# Substitutions in a minibinder against ribulose-phosphate 3-epimerase

The surface this binder covers on ribulose-phosphate 3-epimerase, from the Patescibacteria group, consists mostly of loops, with a few helical residues alongside. It mixes aromatic side chains with small polar groups, several acids and a lysine.

Target sequence: MARDASVEETMIEVIPGILEKNFEAMQQKIDLVKSHVKSIHIDVLDNTLFHNVTYNYWPAYKALTLANFYEAHLMVADPSSYVAPLVENGFRRLIAHAEAESIRDFVTQARAHEVEVGLAFDAGSELELIEPYLEEIDTVLIMTVNAGFSGQTFQPAQLTKIKRIHEEYPNLPISVDGGINKTTAPEAIASGATRLTVTSYLFKENPDQIEKAIQELSR

Starting binder, 69 residues: MNEEAVRDRARHMAASSVPGYEKEGIDVEDPEIMAMILELFRDLPETEADAERAAEIYREVYDEVKAAR

The two are predicted to dock like this:
Amino acid sequence: MARDASVEETMIEVIPGILEKNFEAMQQKIDLVKSHVKSIHIDVLDNTLFHNVTYNYWPAYKALTLANFYEAHLMVADPSSYVAPLVENGFRRLIAHAEAESIRDFVTQARAHEVEVGLAFDAGSELELIEPYLEEIDTVLIMTVNAGFSGQTFQPAQLTKIKRIHEEYPNLPISVDGGINKTTAPEAIASGATRLTVTSYLFKENPDQIEKAIQELSR
Amino acid sequence: MNEEAVRDRARHMAASSVPGYEKEGIDVEDPEIMAMILELFRDLPETEADAERAAEIYREVYDEVKAAR
């Protein structure tokens, strides 16, 4: 009984990714998914680390974060400045890019709060960038496309990074973000990912079948 | 225009982004940068009604947030 429950507890989590500049569009996407998922992934861009911007008025999230587990994907040059306002408004997982110059400060500051702390790095960056932090963080996000833009094609070469982390740190949850669909999800899962950030497969390819699409990916 | 609402929104938005903008040398006086910023608070009707005044308010708030750090 307990072993069967433990195996089911290691099931794959599908996390809808939201990359929006407009709150109404973001709320519409959240409304499509919120009753079908535990967690929601908010992409945060401020035109510093990558050339794009997303909605950034954190008080608007306060009511939303009461209903689901929200993670912020901080694709920004100074992730430390986002920690306090995101935590105050109910975000429970903060994931920053290790390419940020002050990433040590982010890890230290975020860990001082009761939130999960994660690191990501862009598809073109080396795994060694996050190695000094792997024992200090709660999760790793592997980009399987170049960060900052939607609609890109999955990069199979990035699966090697997932395998290496999973082999060395088997208890560290690994999330993947970029080009996840029915074909690529099994490859990411087989490599050791347990969280799948999914955007276009849900909102562009299956907007009228969201629940079914989520269930298909989590098998 | 309800300038207090625009100013409050701008303060929350700038609090997160000022340090990164300063580190990267991003100029909020650049019209393309300001256009990106204004897009982020289109859900406030006041910003659509008078974008030029909203931009002036954001610049003032940006400088205030920068100075307070």

The binder's first helix lies across the target's Tyr57, Trp58 and Tyr82 and reaches Asp78 and Thr48. Its second helix meets the target around Lys21 and Val53. All structures and binding outcomes here are computed, and none is measured. Each mutant is made from, and compared with, the best design so far, called the working design.

## Ser16 to Ala

Binder Ser16, in the first helix, hydrogen bonds to target Trp58, rests against Tyr82 and bonds to Ser81 through its own backbone. The alanine mutant ranks worse and is dropped.

Alanine keeps only the Tyr82 contact. Elsewhere, binder Asp8 gains a hydrogen bond to target Tyr57, while binder Lys23 loses one to target Ser102. Position 16 probably benefits from polarity as well as small size.

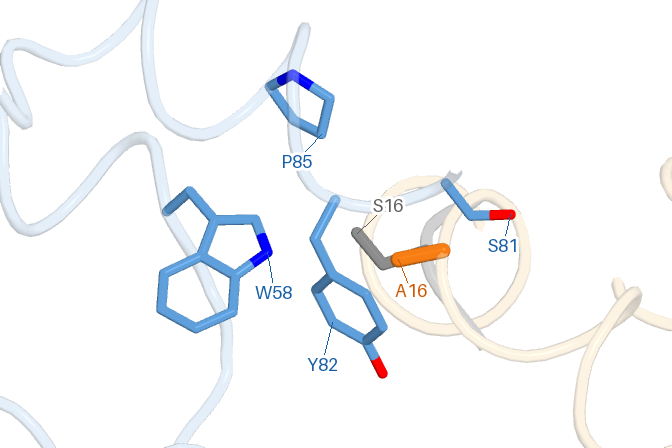
Binder Ser16 to Ala, with the old side chain gray, the new one orange, and target Trp58, Ser81, Tyr82 and Pro85 blue. Dashes in these pictures mark polar contacts in a single prediction; the discussion ignores those that don't recur across predictions.

## Asp43 to Asn

In the binder's second helix, Asp43 hydrogen bonds to target Tyr55. Asparagine is strongly disfavored by the calculation, so aspartate stays.

The mutant cannot be placed reliably on the target. Since the two side chains are similar in shape, the lost charge may matter, but there are no trustworthy contacts to confirm it.

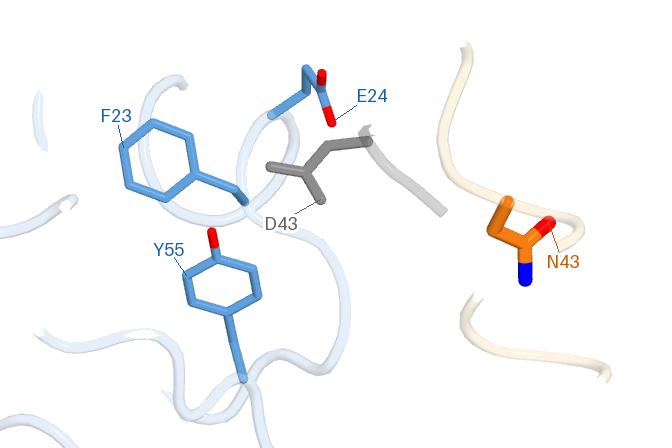
Binder Asp43 to Asn, laid onto the earlier design's pose, near target Phe23, Glu24 and Tyr55.

## Ser16 to Gln

This substitution puts a longer polar side chain where binder Ser16 meets target Trp58, Ser81 and Tyr82. It comes out behind in the prediction, and serine is kept.

Glutamine preserves those contacts and adds a hydrogen bond to the backbone of target Asn56, as does binder His12. However, binder Met13, Pro19 and Tyr21 lose their packing against target Asn56, Ser81 and Asp46, respectively. The extra length may shift the helix, costing more than the new bonds return.

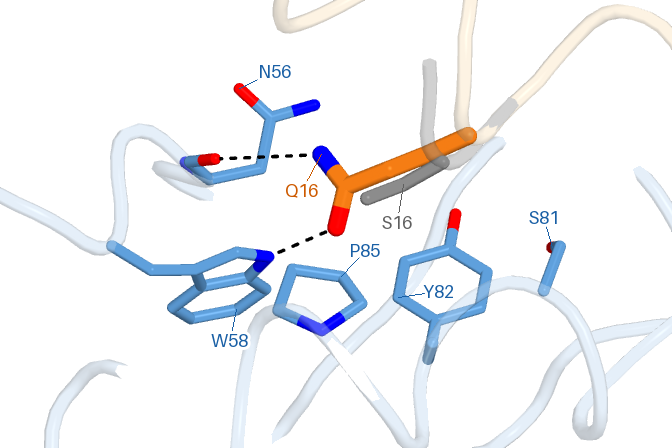
Binder Ser16 to Gln among target Asn56, Trp58, Ser81, Tyr82 and Pro85.

## Ala15 to Phe and Glu39 to Asp

Binder Ala15, in the first helix, only grazes target Ser81, while Glu39, in the second, lies against target Lys21 and forms a salt bridge with it. With both substitutions the modelled interaction gets stronger, and this mutant becomes the working design.

Phe15 sits against target Pro85, whereas the shorter Asp39 hardly reaches Lys21. Binder Asp8 gains a hydrogen bond to target Tyr57, and binder Met36 reaches target His51. Binder Ser16 trades its earlier hydrogen bonds for one to the backbone of target Ser81, so the Trp58 bond appears dispensable. Aromatic rings pack well against proline, which makes Phe15 a plausible contributor, but the gain can only be credited to the pair.

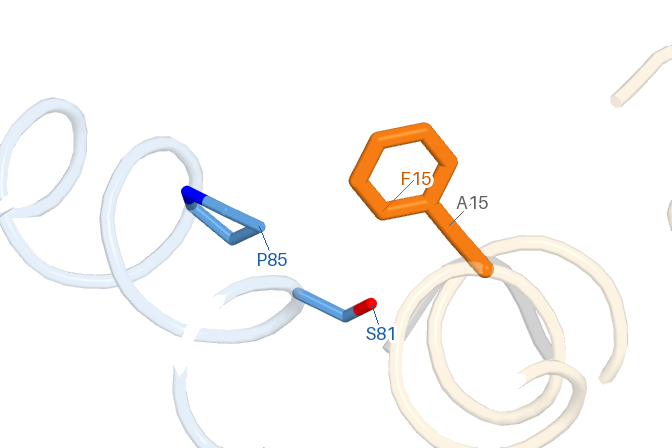
Binder Ala15 to Phe beside target Ser81 and Pro85.

## Glu24 to Gln

Binder Glu24, toward the end of the first helix, touches target Thr48 and Ala77. Its neutral counterpart is predicted to impair binding and is not retained.

Glutamine touches the same residues. Binder Lys23 gains packing against target Asp78, but binder Met36 loses target His51 and Asn52. Simply removing the negative charge does not seem to help, and the local contacts do not explain the decline.

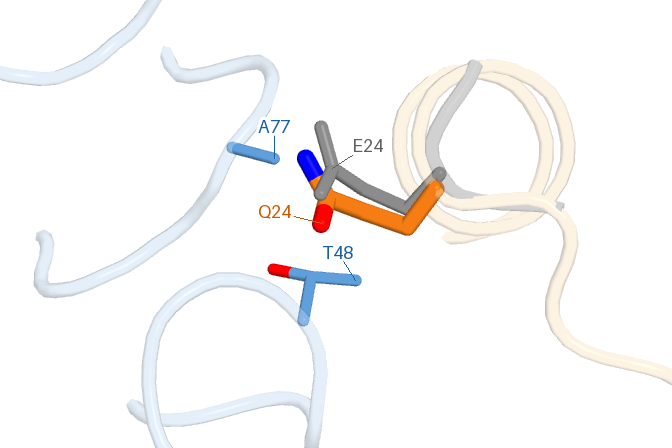
Binder Glu24 to Gln next to target Thr48 and Ala77.

## Pro19 to Phe

Pro19, in the binder's first helix, rests against target Asp78. The phenylalanine mutant ranks far worse, and proline stays.

No dependable bound arrangement emerges. A large ring may not fit so close to the target's loop, or proline may be needed to shape this part of the helix.

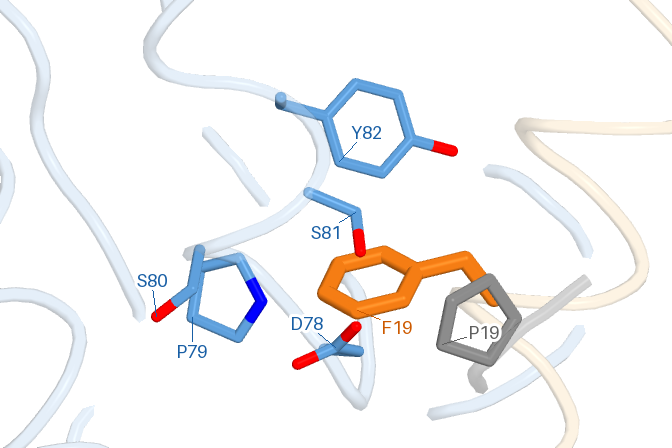
Binder Pro19 to Phe, overlaid on the earlier design's pose, with target Asp78 through Tyr82.

## Leu40 to Ile

From the second helix, binder Leu40 nestles against target Lys21, Val53 and Thr54. With its isomer isoleucine, the modelled interaction gets weaker, so leucine remains.

Isoleucine keeps those partners and adds target Tyr55, while binder Met36 loses target Asn52. Branching nearer the backbone may disturb neighboring packing or suit the helix less well. An added contact is no guarantee of a better design.

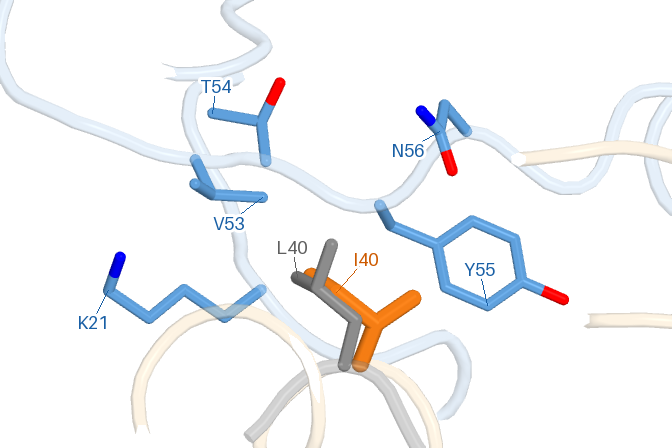
Binder Leu40 to Ile with target Lys21 and Val53 through Asn56.

## Asp8 to Val and Ile26 to Leu

Binder Asp8, in the first helix, hydrogen bonds to target Tyr57, and Ile26, in the loop after that helix, leans on target Thr48. The double mutant comes out far behind in the prediction, and neither substitution is kept.

Its placement is too uncertain to read contacts from. Valine's side chain cannot hydrogen bond, and leucine may fit Thr48 differently. Either or both could be responsible.

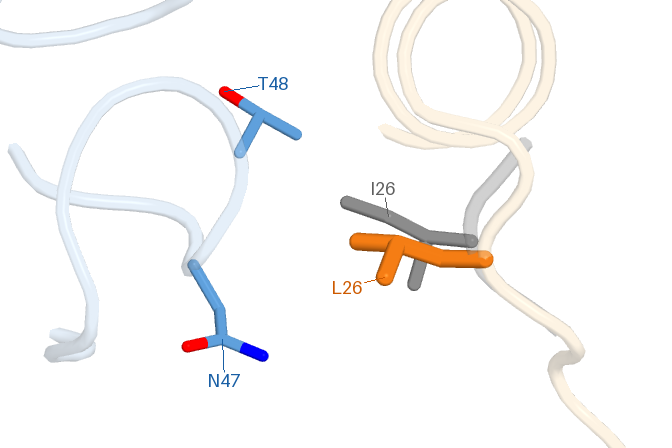
Binder Ile26 to Leu near target Asn47 and Thr48.

## Asp8 to Asn

Here binder Asp8, with its hydrogen bond to target Tyr57, changes alone to an amide of similar size. The calculation disfavors this mutant, leaving the working design as it is.

Asn8 makes only marginal contact with Tyr57. Binder Met36 loses target His51 and Asn52, although binder Asp43 regains a hydrogen bond to target Tyr55 that the working design lacks. A carboxylate is probably the better acceptor for the Tyr57 hydroxyl.

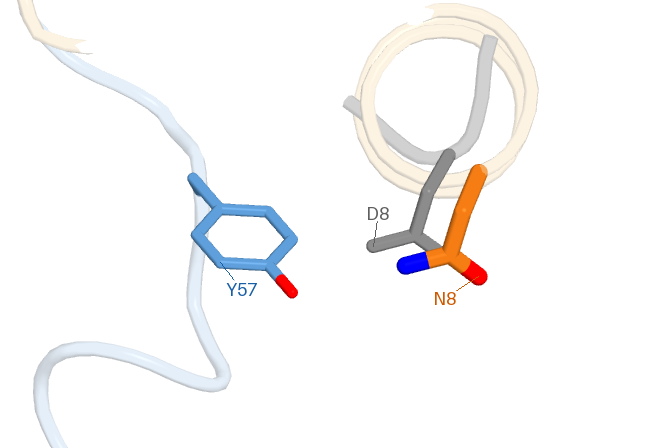
Binder Asp8 to Asn beside target Tyr57.

## Asp8 to Glu

This substitution lengthens binder Asp8, the partner of target Tyr57, by one carbon. The mutant ranks about the same, so aspartate is retained.

Glutamate makes the same hydrogen bond. Set beside the asparagine result, this suggests that the acidic group matters more than its exact reach.

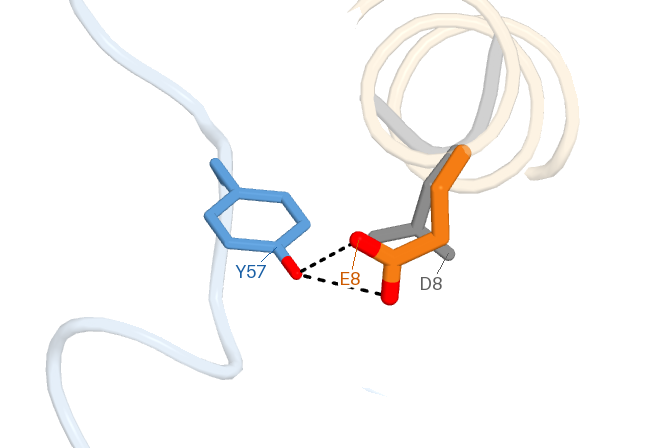
Binder Asp8 to Glu beside target Tyr57.

## Glu24 to Arg

Binder Glu24, against target Thr48 and Ala77, now has its charge reversed. Arginine is predicted to improve binding and joins the working design.

It keeps both contacts. Binder Ser17 gains packing against target Asp46, and binder Lys23 loses its hydrogen bond to target Ser102. Target Glu99 and Glu101 lie nearby, so a long, positive side chain may feel an attraction that neutral glutamine cannot, although no salt bridge to them appears.

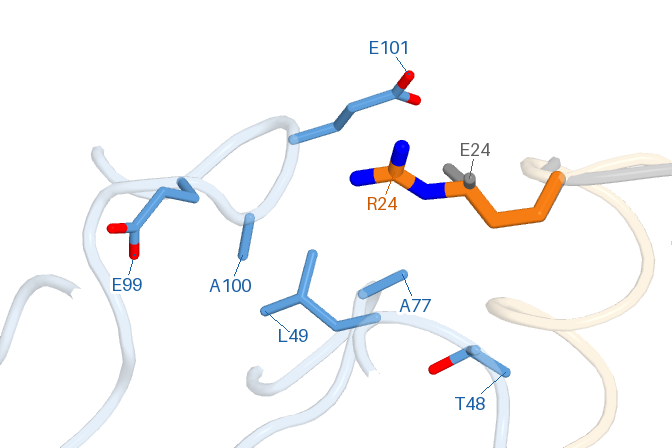
Binder Glu24 to Arg with target Thr48, Leu49, Ala77, Glu99, Ala100 and Glu101.

## Asp39 to Glu

Binder Asp39 only brushes target Lys21, and this substitution restores the starting residue. The prediction is essentially unchanged, and Asp39 stays.

Glutamate recovers both the packing and the salt bridge with Lys21, perhaps to little effect because water competes for surface charges. This points indirectly to Phe15 as the useful half of the earlier pair.

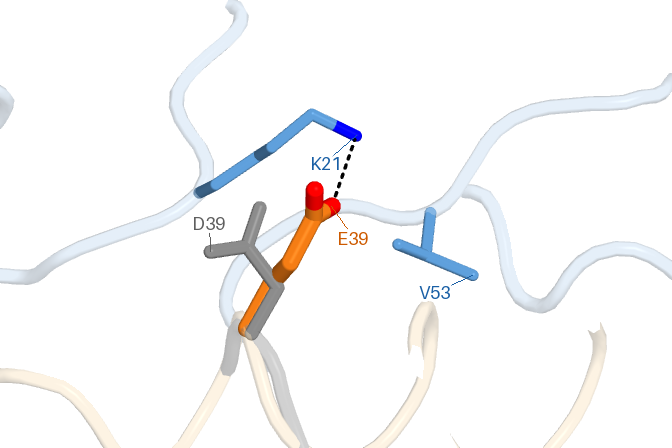
Binder Asp39 to Glu near target Lys21 and Val53.

## Pro45 to Ile

Binder Pro45 sits in the loop after the second helix and makes no lasting contact with the target. The isoleucine mutant is favored by the calculation and becomes the working design.

Ile45 has no consistent target partner either. Binder Asp39 now forms a salt bridge with target Lys21, while binder Arg24 loses its packing against target Thr48. Replacing proline may let the second helix settle differently, but the contacts do not establish a cause.

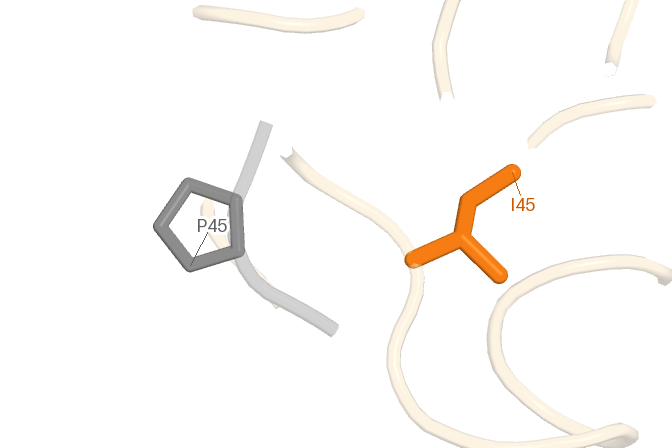
Binder Pro45 to Ile, with the old binder laid onto the new pose and no target residue close enough to draw.

## Ser16 to Tyr

Binder Ser16 now hydrogen bonds to the backbone of target Ser81 and touches Tyr82. Tyrosine is predicted to impair binding severely and is discarded.

No credible complex is found. Tyrosine keeps a hydroxyl, but its ring is probably too large for the space. Together with alanine and glutamine, it suggests a position suited to something both small and polar.

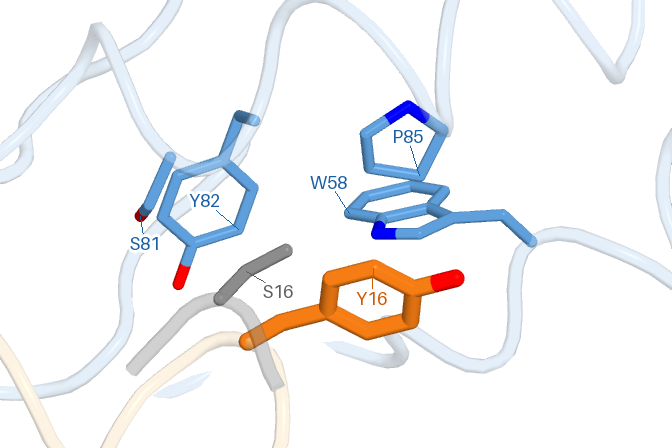
Binder Ser16 to Tyr among target Trp58, Ser81, Tyr82 and Pro85.

## Asp8 to Glu, with Arg24 and Ile45 present

In this working design, binder Asp8 both hydrogen bonds to target Tyr57 and lies against it. Glutamate comes out about level in the prediction, so Asp8 remains.

Both interactions survive, although binder Met13 loses contact with target Asn56. Again, either acid seems to serve.

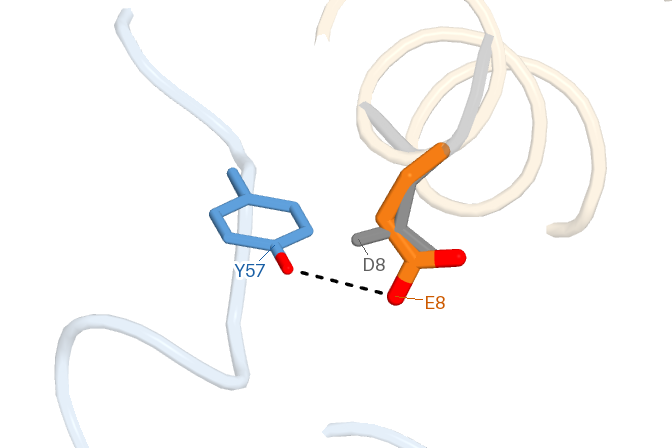
Binder Asp8 to Glu next to target Tyr57.

## What this target wants from a binder

The best design carries Ala15 to Phe, Glu24 to Arg, Glu39 to Asp and Pro45 to Ile. It ranks far better than the start, and its interface is predicted with confidence.

Final sequence: MNEEAVRDRARHMAFSSVPGYEKRGIDVEDPEIMAMILDLFRDLIETEADAERAAEIYREVYDEVKAAR

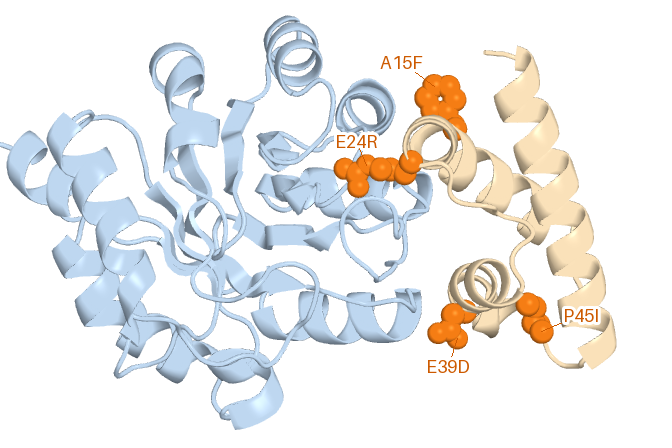
The whole final complex, with the target pale blue, the binder pale orange and side chains that differ from the start as orange spheres.

Along the binder's first helix, the predictions favor an acid at position 8 for target Tyr57, probably an aromatic ring at 15 for target Pro85, and serine at 16 for target Ser81 and Tyr82. They also favor proline at 19 against target Asp78 and arginine at 24 near the target's acidic loop.

In the second helix, they favor leucine at 40 against target Lys21, Val53 and Thr54, and accept either acid at 39. They also prefer aspartate to asparagine at 43, and isoleucine to proline at loop position 45, although neither is part of the final interface. Binder Arg9, His12, Met13, Ser17, Tyr21, Lys23, Ile26 and Met36 make the remaining contacts, but none is varied on its own.

The predictions argue against bulky rings at 16 or 19, alanine or glutamine at 16, isoleucine at 40, the pairing of Val8 with Leu26, and amides in place of the acids at 8, 24 or 43.